# Substitutions in an antibody Fv directed at a Paenibacillus DUF4358 protein

The starting design was an antibody Fv set against the helices and a strand of its target, a DUF4358 domain-containing protein from Paenibacillus.

Target: MYDLGTEQVEDFLVYTASSNVRADEIVVIKVKDESQIDSVKASIARRIDAQAVKFKDYRPDEYALLEKHVLKVKSHYVLFAVSADAEQIEKAFDEALK

Starting design: VH: QVQLQESGPGLVKPSETLSLTCTVSGGSVLSEIVSWGWIRQPPGKGLEWIGSIRRGGITDYNPSLKSRVTISVDTSKNQFSLKMNSMTAADTAVYYCARQNPFEDDGRIYAGARYIDYWGQGTLVTVSS VL: QSALTQPPSVSGAPGQRVAISCTGSSALIGDDNYVHWYQQLPRTAPKLLIYGNSKRPSGVPDRFSGSQSGTSASLVITGLQPEDEADYFCQSNYYRLSATVFGTGTKVTVL

Folding the sequences together gives this model.
């Protein structure tokens, strides 16, 4: 799913929908070093591309949800959220990193 | 600094295929973040998005044009291209290539809210016999 | 996909304030949709003027400002100058198709 090694990532959380016709996904990644942020963004971009191919022309509402994802970098953390609740998830992420 | 330059014929006969190329300099056409687009503007009229291509070869097209448009990338030449079949007089326009970029604010990346940060100079394509 | 509607023209004397509206459906302007603006001087390519509703790229004077409320966005030019005579286009994104959607365009005339 994500092409990231243990040399880049200190800790992570991944939630995906149990159905392959839903785009819902929540990912939080803590990098070991801030220099790894660009590599993590690149892996997320590749994940977005794979999901876009899956939903394009098949599930327009899921494609729209994917296009409205939250991608946010704060300190050593990267949040990627595809959800109807992505803004609430972003707020929780910000609050946890105060 | 990124620069975009269109190249291709200025005159196309009705029913033939338009083929345009955009050369990217000062940056790589292979980017994980940006997308590459084509926009046209008929003389004296507004802007019409034709389509875009992003990493992984993912293309998105204006539904009114989709049946006759192909956008592709040539990484070896650092270029992207437009082909448009079955040209008519209504297709006479200035054609622009463009780089589309998500904007970032307060650490958040708004990938679906793309804007055009670089435009080519435009090339006039006239469809006439 | 729905159009973004702008007035065909607006005008003002040098030093005055003009405003350009951009209206569309909630699928184009609203929650999680952002409006961008381009200036097109005569016989030139458009250039980015405002992005993300209200942000100015480097080199754009602060007399240009943008805002969004409800299903409408607005570009405001204060202290209107002769070089501001141009066409102005709003732009949004239609997420169901990953489509770029331009407004109908507004010609600004400086009297």
């Amino acid at each position: 799913m994500y092409d990231l090694g243990t040399e880049q990532v200190e800790d992570f959380l991944v939630y995906t929908a149990s159905s392959n016709v839903r785009a819902d996904e929540i990912v939080v990644i803590k990098v070991k070093d801030e220099s790894q942020i660009d590599s993590v963004k690149a892996s997320i971009a590749r994940r977005i591309d794979a999901q876009a191919v899956k939903f394009k022309d098949y599930r327009p509402d899921e494609y729209a949800l994917l296009e409205k994802h939250v991608l946010k970098v704060k300190s050593h953390y990267v949040l990627f959220a595809v959800s109807a609740d992505a803004e609430q998830i972003e707020k929780a992420f910000d609050e946890a990193l105060k | 600094q990124v620069q975009l330059q269109e190249s291709g014929p200025g005159l196309v006969k009705p029913s033939e295929t338009l083929s345009l190329t955009c050369t990217v300099s000062g940056g790589s056409v292979l980017s994980e973040i940006v997308s590459w687009g084509w926009i046209r503007q008929p003389p004296g009229k507004g802007l019409e998005w034709i389509g875009s291509i992003r990493r992984g070869g993912i293309t998105d097209y204006n539904p009114s044009l989709k049946s006759r448009v192909t956008i592709s990338v040539d990484t070896s030449k650092n270029q992207f291209s437009l082909k448009m079949n079955s040209m008519t007089a209504a297709d006479t326009a200035v054609y622009y290539c463009a780089r589309q970029n998500p904007f970032e604010d307060d650490g958040r990346i708004y990938a679906g809210a793309r804007y055009i940060d670089y435009w080519g100079q435009g090339t006039l394509v006239t469809v006439s016999s | 996909q729905s159009a973004l509607t702008q007035p065909p023209s607006v005008s003002g004397a040098p030093g005055q304030r003009v405003a350009i509206s951009c209206t569309g459906s909630s699928a184009l302007i609203g929650d999680d949709n952002y409006v961008h603006w381009y200036q097109q001087l005569p016989r030139t390519a458009p250039k980015l003027l405002i992005y993300g509703n209200s942000k100015r790229p480097s080199g754009v004077p602060d007399r240009f400002s943008g805002s969004q409320s409800g299903t409408s966005a607005s570009l405001v030019i204060t202290g209107l100058q002769p070089e501001d005579e141009a066409d102005y286009f709003c732009q949004s994104n239609y997420y169901r198709l990953s489509a770029t959607v331009f407004g109908t365009g507004t010609k600004v005339t400086v009297l």

All structures and outcomes were computed rather than measured, and real binding may differ. Numbering is sequential within each chain; binder residues carry VH or VL, and unprefixed residues are the target's.

In CDR-H3, VH Gly107 and VH Ile109 made backbone hydrogen bonds with Val73 and Leu71 of the strand. VH Glu32, VH Arg54 and VH Arg55 formed salt bridges with helical Arg46, Glu67 and Asp49, respectively, while CDR-L3 lay near Ala64. Each step modified the template, the best design up to that point.

## VL p.Arg96Gln and p.Leu97Pro

In CDR-L3, VL Arg96 formed a salt bridge with Asp61, and VL Leu97 grazed Tyr63. With these substitutions, predicted affinity stayed about where it was, and the template was retained. VL Pro97 made no lasting contact, but VL Gln96 hydrogen-bonded to Asp61 and rested against Ala64, perhaps offsetting the lost bridge.

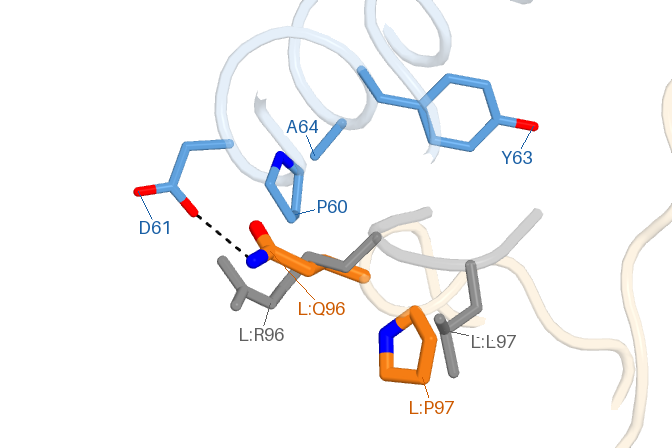
VL p.Arg96Gln and p.Leu97Pro near Asp61 and Tyr63, with old side chains gray, new ones orange and target residues blue. Each close-up shows one of several predicted models, with close polar atoms joined by dashes; the text goes by what most predictions agree on, which may be fewer bonds.

## VH p.Ile109Leu and VL p.Tyr95Phe

VH Ile109 lay against Lys41 and Leu71, and VL Tyr95 against Ala64, Glu67 and Lys68. The variant was predicted to associate less readily than the template. It could not be placed reliably, leaving the cost of these conservative changes unexplained.

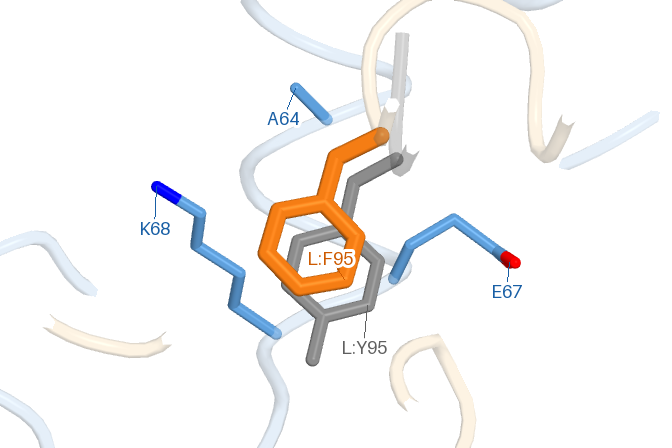
VL p.Tyr95Phe beside Ala64, Glu67 and Lys68.

## VH p.Gly56His and p.Arg108Leu

VH Gly56 brushed Asp49, while VH Arg108 lay across Val70 and Lys72 and paired with Glu90. Together, the substitutions compromised predicted affinity. Leucine cannot form a salt bridge, but no dependable structure supported that explanation.

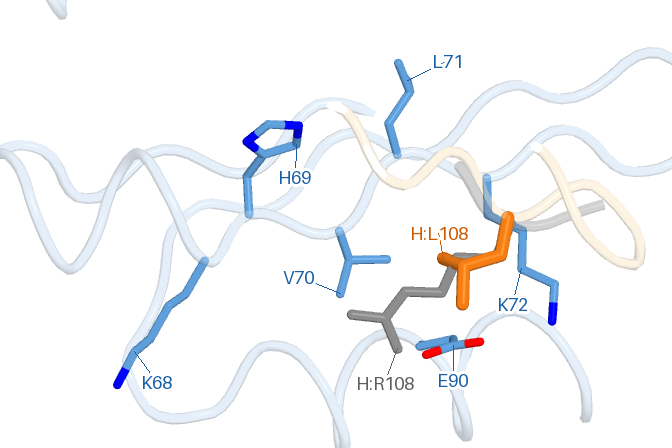
VH p.Arg108Leu near Val70, Lys72 and Glu90.

## VH p.Asp60Asn and p.Ala111Ser

VH Asp60 hydrogen-bonded to Tyr63, and VH Ala111 scarcely reached His69. The computed outcome was a gain, and both substitutions were carried forward. VH Asn60 only skimmed Lys56 and Tyr63, but VH Ser111 hydrogen-bonded to His69, and VL Ser98 to Tyr63. These bonds may have helped, although neither substitution was tested alone.

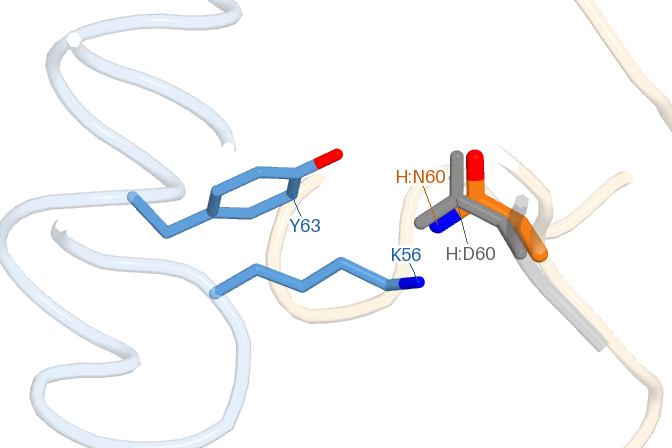
VH p.Asp60Asn beside Lys56 and Tyr63.

## VH p.Ile33Phe

VH Ile33, in CDR-H1, had no stable target contact. The binder bearing phenylalanine was predicted to stick far better and became the template. The ring packed against Lys41, Ala45 and Leu71, probably burying a nonpolar patch between helix and strand that isoleucine could not fill. VH Glu32 also regained its bridge to Arg46, while several other polar contacts disappeared.

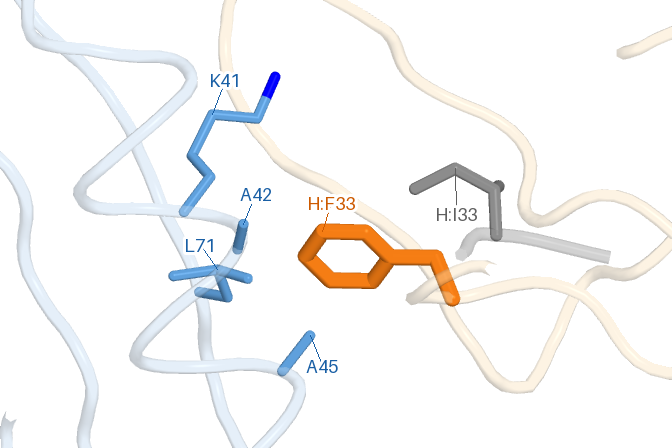
VH p.Ile33Phe near Lys41, Ala45 and Leu71.

## VH p.Glu32Asp and p.Ala113Ser

VH Glu32 touched Ala42 and Ala45 and paired with Arg46; VH Ala113 had no steady partner. With both substitutions, predicted affinity rose, and they entered the template. The shorter VH Asp32 kept only the alanine contacts, and VH Ser113 made none. The benefit may have been indirect, as VH Arg55 regained Asp49 and VH Ser111 regained His69.

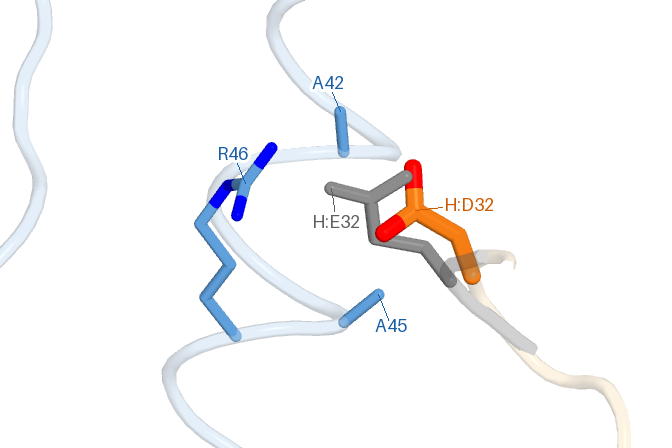
VH p.Glu32Asp beside Ala42, Ala45 and Arg46.

## VH p.Arg54Tyr, p.Arg55Tyr and p.Gly107Arg

Both CDR-H2 arginines paired with Asp49, VH Arg54 also reached Glu67, and VH Gly107 bonded to the Val73 backbone. This variant was expected to associate far less readily than the template. Its placement was uncertain, so lost charge pairing and crowding at the strand remained conjectures.

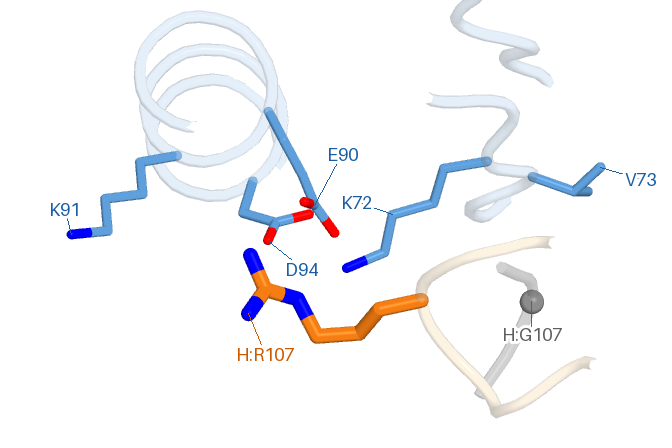
VH p.Gly107Arg, overlaid on the template's pose, near Lys72 and Val73.

## VH p.Asp32Glu

VH Asp32 rested on Ala42 and Ala45. Reintroducing glutamate roughly conserved predicted affinity, and aspartate was retained. The Arg46 salt bridge returned as that between VH Arg55 and Asp49 lapsed, possibly an even exchange. Aspartate alone therefore seemed unlikely to explain the earlier gain.

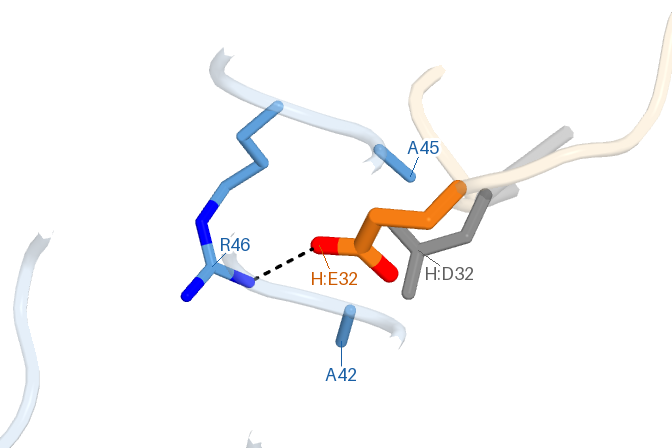
VH p.Asp32Glu beside Ala42, Ala45 and Arg46.

## VH p.Val34Ile, p.Asn101Ser and p.Gly112Asp

None of the replaced residues consistently touched the target in the template. The modelled outcome was a gain, and all three substitutions were kept. Only VH Asp112, in CDR-H3, made contact, forming a salt bridge with Lys68. That pairing plausibly helped, although the other two may have adjusted the loops.

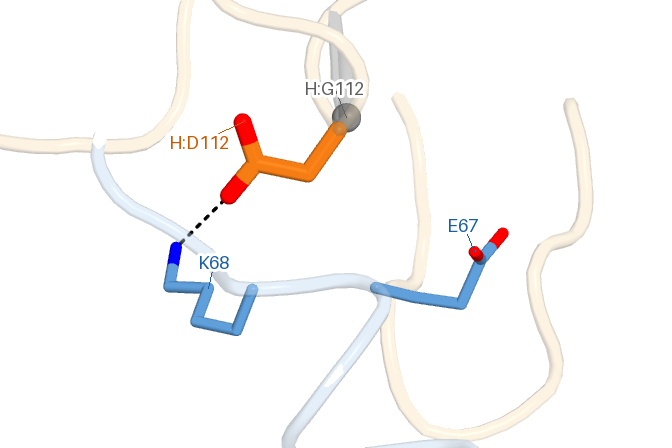
VH p.Gly112Asp near Glu67 and Lys68.

## VH p.Gly56Phe and p.Arg108Phe

VH Gly56 grazed Val53, and VH Arg108 contacted Val70, Lys72 and Glu90. The binder bearing both phenylalanines was predicted to stick less well than the template. VH Phe56 met Asp49, Ala50 and Val53, and VH Phe108 kept the arginine's neighbours without its salt bridge, suggesting that extra packing could not replace the charge.

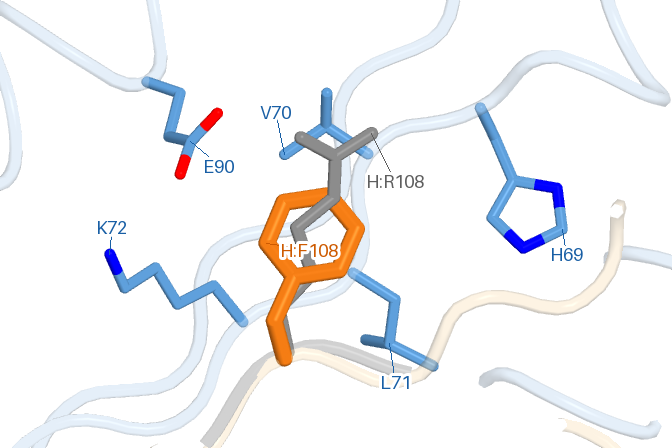
VH p.Arg108Phe near Val70, Lys72 and Glu90.

## VH p.Arg55Tyr and p.Asp106Ser

VH Arg55 paired with Asp49, while VH Asp106 brushed Lys72 and Val73. With these substitutions, predicted affinity fell. VH Ser106 remained peripheral, and VH Tyr55 lay against Asp49. Covering a carboxylate with an uncharged ring may have been costly.

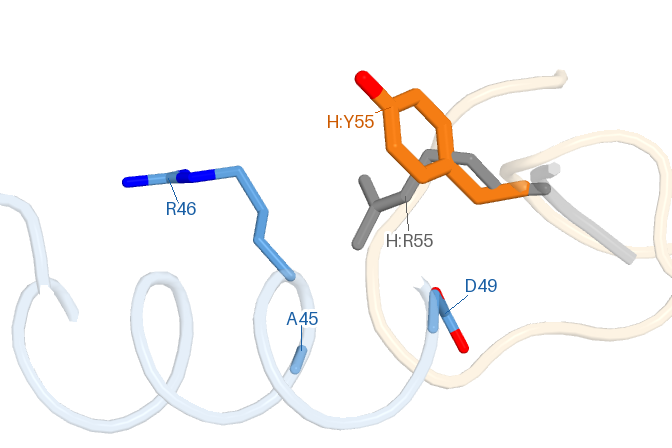
VH p.Arg55Tyr beside Arg46 and Asp49.

## VH p.Phe33Ile and p.Ile58Asp with VL p.Tyr95Arg

VH Phe33 covered Lys41, Ala45 and Leu71; VH Ile58 sat among Asp49, Ala52, Val53, Lys56 and Tyr63; VL Tyr95 touched Lys68. The variant was predicted to associate far less readily. VH Ile33 scarcely reached Ala45, and VL Arg95 found no partner. VH Asp58 made polar bonds with Lys56 and Tyr63, apparently too little to repay the lost packing.

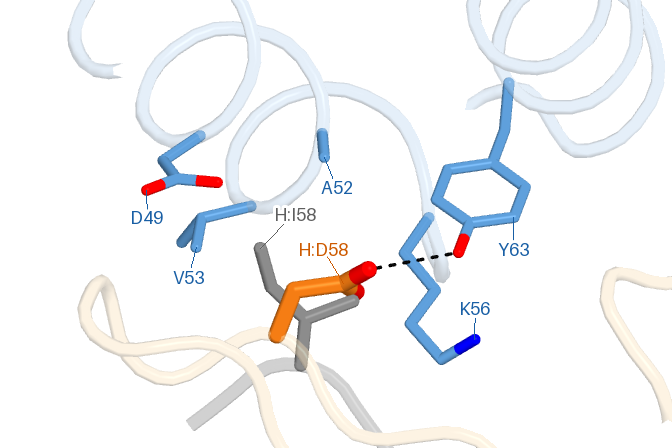
VH p.Ile58Asp near Ala52, Lys56 and Tyr63.

## VH p.Phe33Ser, p.Ile58Leu and p.Arg108Gly

VH Phe33, VH Ile58 and VH Arg108 occupied the patches around Ala45, Val53 and Val70, respectively. Introduced together, the substitutions severely compromised predicted affinity. No trustworthy arrangement emerged, though removing two large interface side chains was a plausible cause.

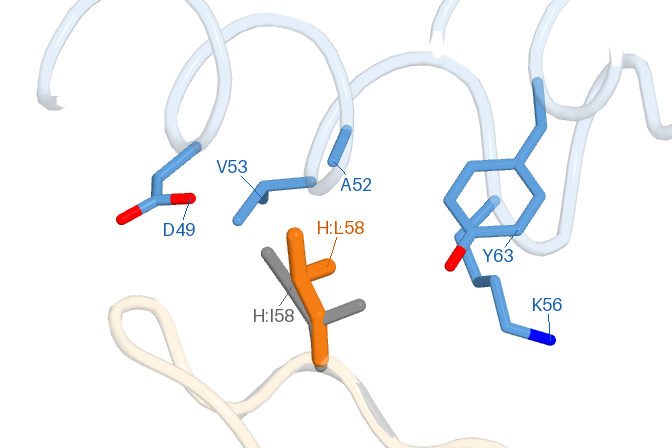
VH p.Ile58Leu, overlaid on the template's pose, near Val53 and Tyr63.

## VL p.Ser98Pro

VL Ser98 by now only skirted Tyr63 and Glu67. The computed outcome was essentially neutral, leaving the template unchanged. Proline touched the same residues just as lightly, suggesting that the hydroxyl contributed little.

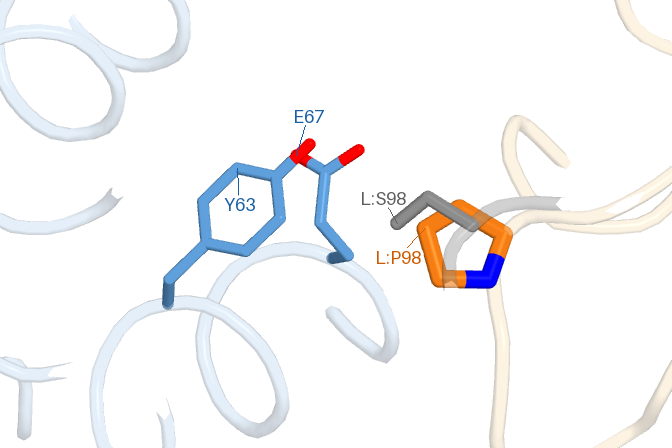
VL p.Ser98Pro beside Tyr63 and Glu67.

## VH p.Phe33Leu and p.Gly107Ser

VH Phe33 spanned Lys41, Ala45 and Leu71, and VH Gly107 bonded to Val73. The resulting binder was predicted to stick far worse than the template. VH Leu33 met only Ala45 and Ile48. VH Ser107 added a hydrogen bond to Val73, but VH Arg108 left Val70 and Lys72. Both the missing ring and a disturbed loop may have contributed.

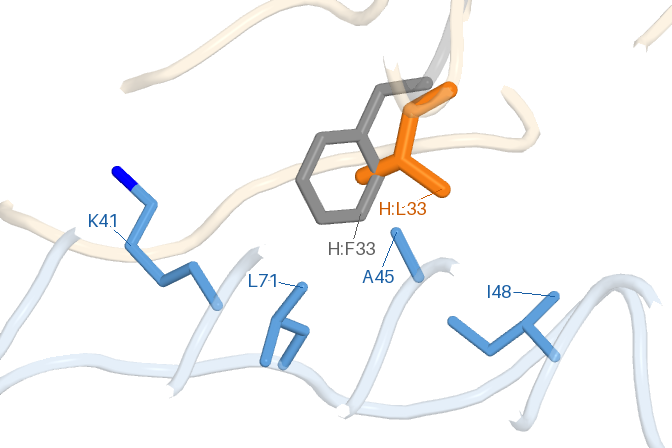
VH p.Phe33Leu near Lys41, Ala45, Ile48 and Leu71.

## VH p.Asp32Asn and VL p.Tyr95Gly

VH Asp32 touched Ala42 and Ala45, and VL Tyr95 touched Lys68. With both replaced, predicted affinity hardly moved, and the template stood. VH Asn32 kept its contacts and VL Gly95 had none, implying that neither the charge nor the ring was essential.

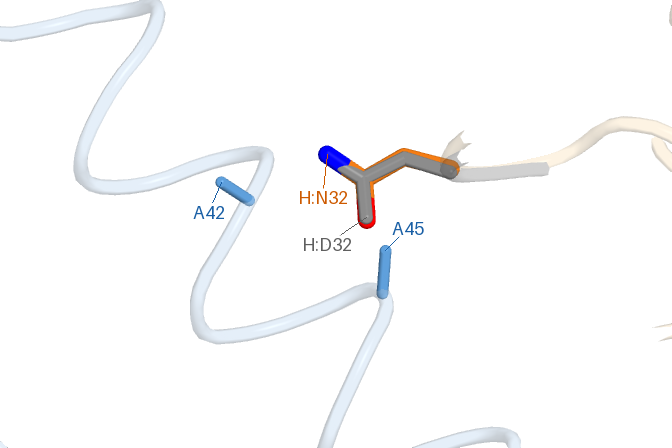
VH p.Asp32Asn beside Ala42 and Ala45.

## VH p.Ile58Leu, p.Arg108Tyr and p.Ile109Phe

VH Ile58 reached from Asp49 to Tyr63, VH Arg108 paired with Glu90, and VH Ile109 met Lys41 and Leu71. The variant was expected to associate less readily than the template. VH Phe109 preserved its contacts, but VH Leu58 lost Tyr63 and VH Tyr108 lost the salt bridge; either loss could have mattered.

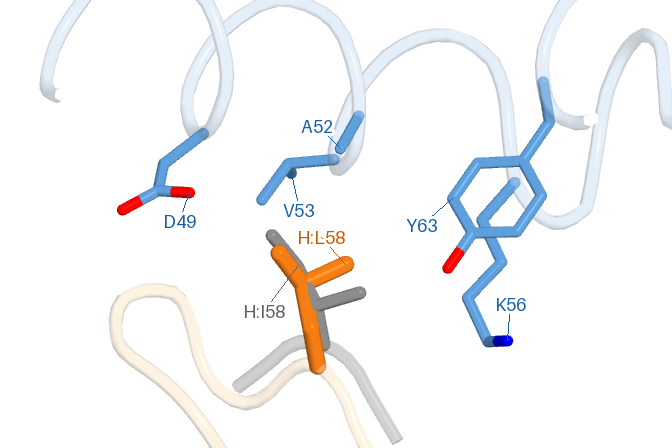
VH p.Ile58Leu near Asp49, Val53 and Tyr63.

## VH p.Phe33Val, p.Asp106Tyr and p.Ile109Phe

VH Phe33 and VH Ile109 shared Lys41 and Leu71, while VH Asp106 grazed the strand. The substitutions greatly compromised predicted affinity. VH Phe109 additionally reached Val73 and VH Tyr106 stayed marginal, but VH Val33 lost steady contact, probably the main cost.

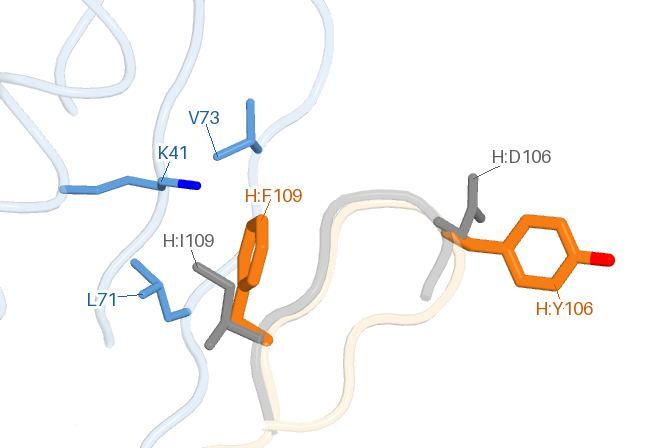
VH p.Ile109Phe and p.Asp106Tyr near Lys41, Leu71 and Val73.

## The final design

The best design, predicted to bind far better than the start, carried VH p.Glu32Asp, p.Ile33Phe, p.Val34Ile, p.Asp60Asn, p.Asn101Ser, p.Ala111Ser, p.Gly112Asp and p.Ala113Ser.

Final design: VH: QVQLQESGPGLVKPSETLSLTCTVSGGSVLSDFISWGWIRQPPGKGLEWIGSIRRGGITNYNPSLKSRVTISVDTSKNQFSLKMNSMTAADTAVYYCARQSPFEDDGRIYSDSRYIDYWGQGTLVTVSS VL: QSALTQPPSVSGAPGQRVAISCTGSSALIGDDNYVHWYQQLPRTAPKLLIYGNSKRPSGVPDRFSGSQSGTSASLVITGLQPEDEADYFCQSNYYRLSATVFGTGTKVTVL

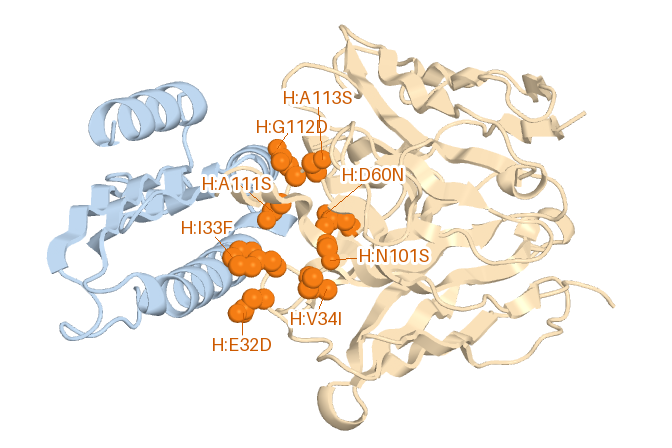
The final complex, with the target pale blue, the binder pale orange and substituted side chains as orange spheres.

The predictions most clearly favored phenylalanine at VH position 33, against Lys41, Ala45 and Leu71. Evidence elsewhere came mostly from combined substitutions. It favored nonpolar VH Ile58 between Val53 and Tyr63, backbone pairing with the strand through VH Gly107 and VH Ile109, and complementary charges: VH Arg54 and VH Arg55 at Asp49, VH Arg108 at Glu90, and VH Asp112 at Lys68. VH position 32 and CDR-L3 tolerated several changes. The changes to avoid, according to the predictions, were shrinking VH Phe33 and exchanging those VH arginines for uncharged residues, even where new contacts appeared.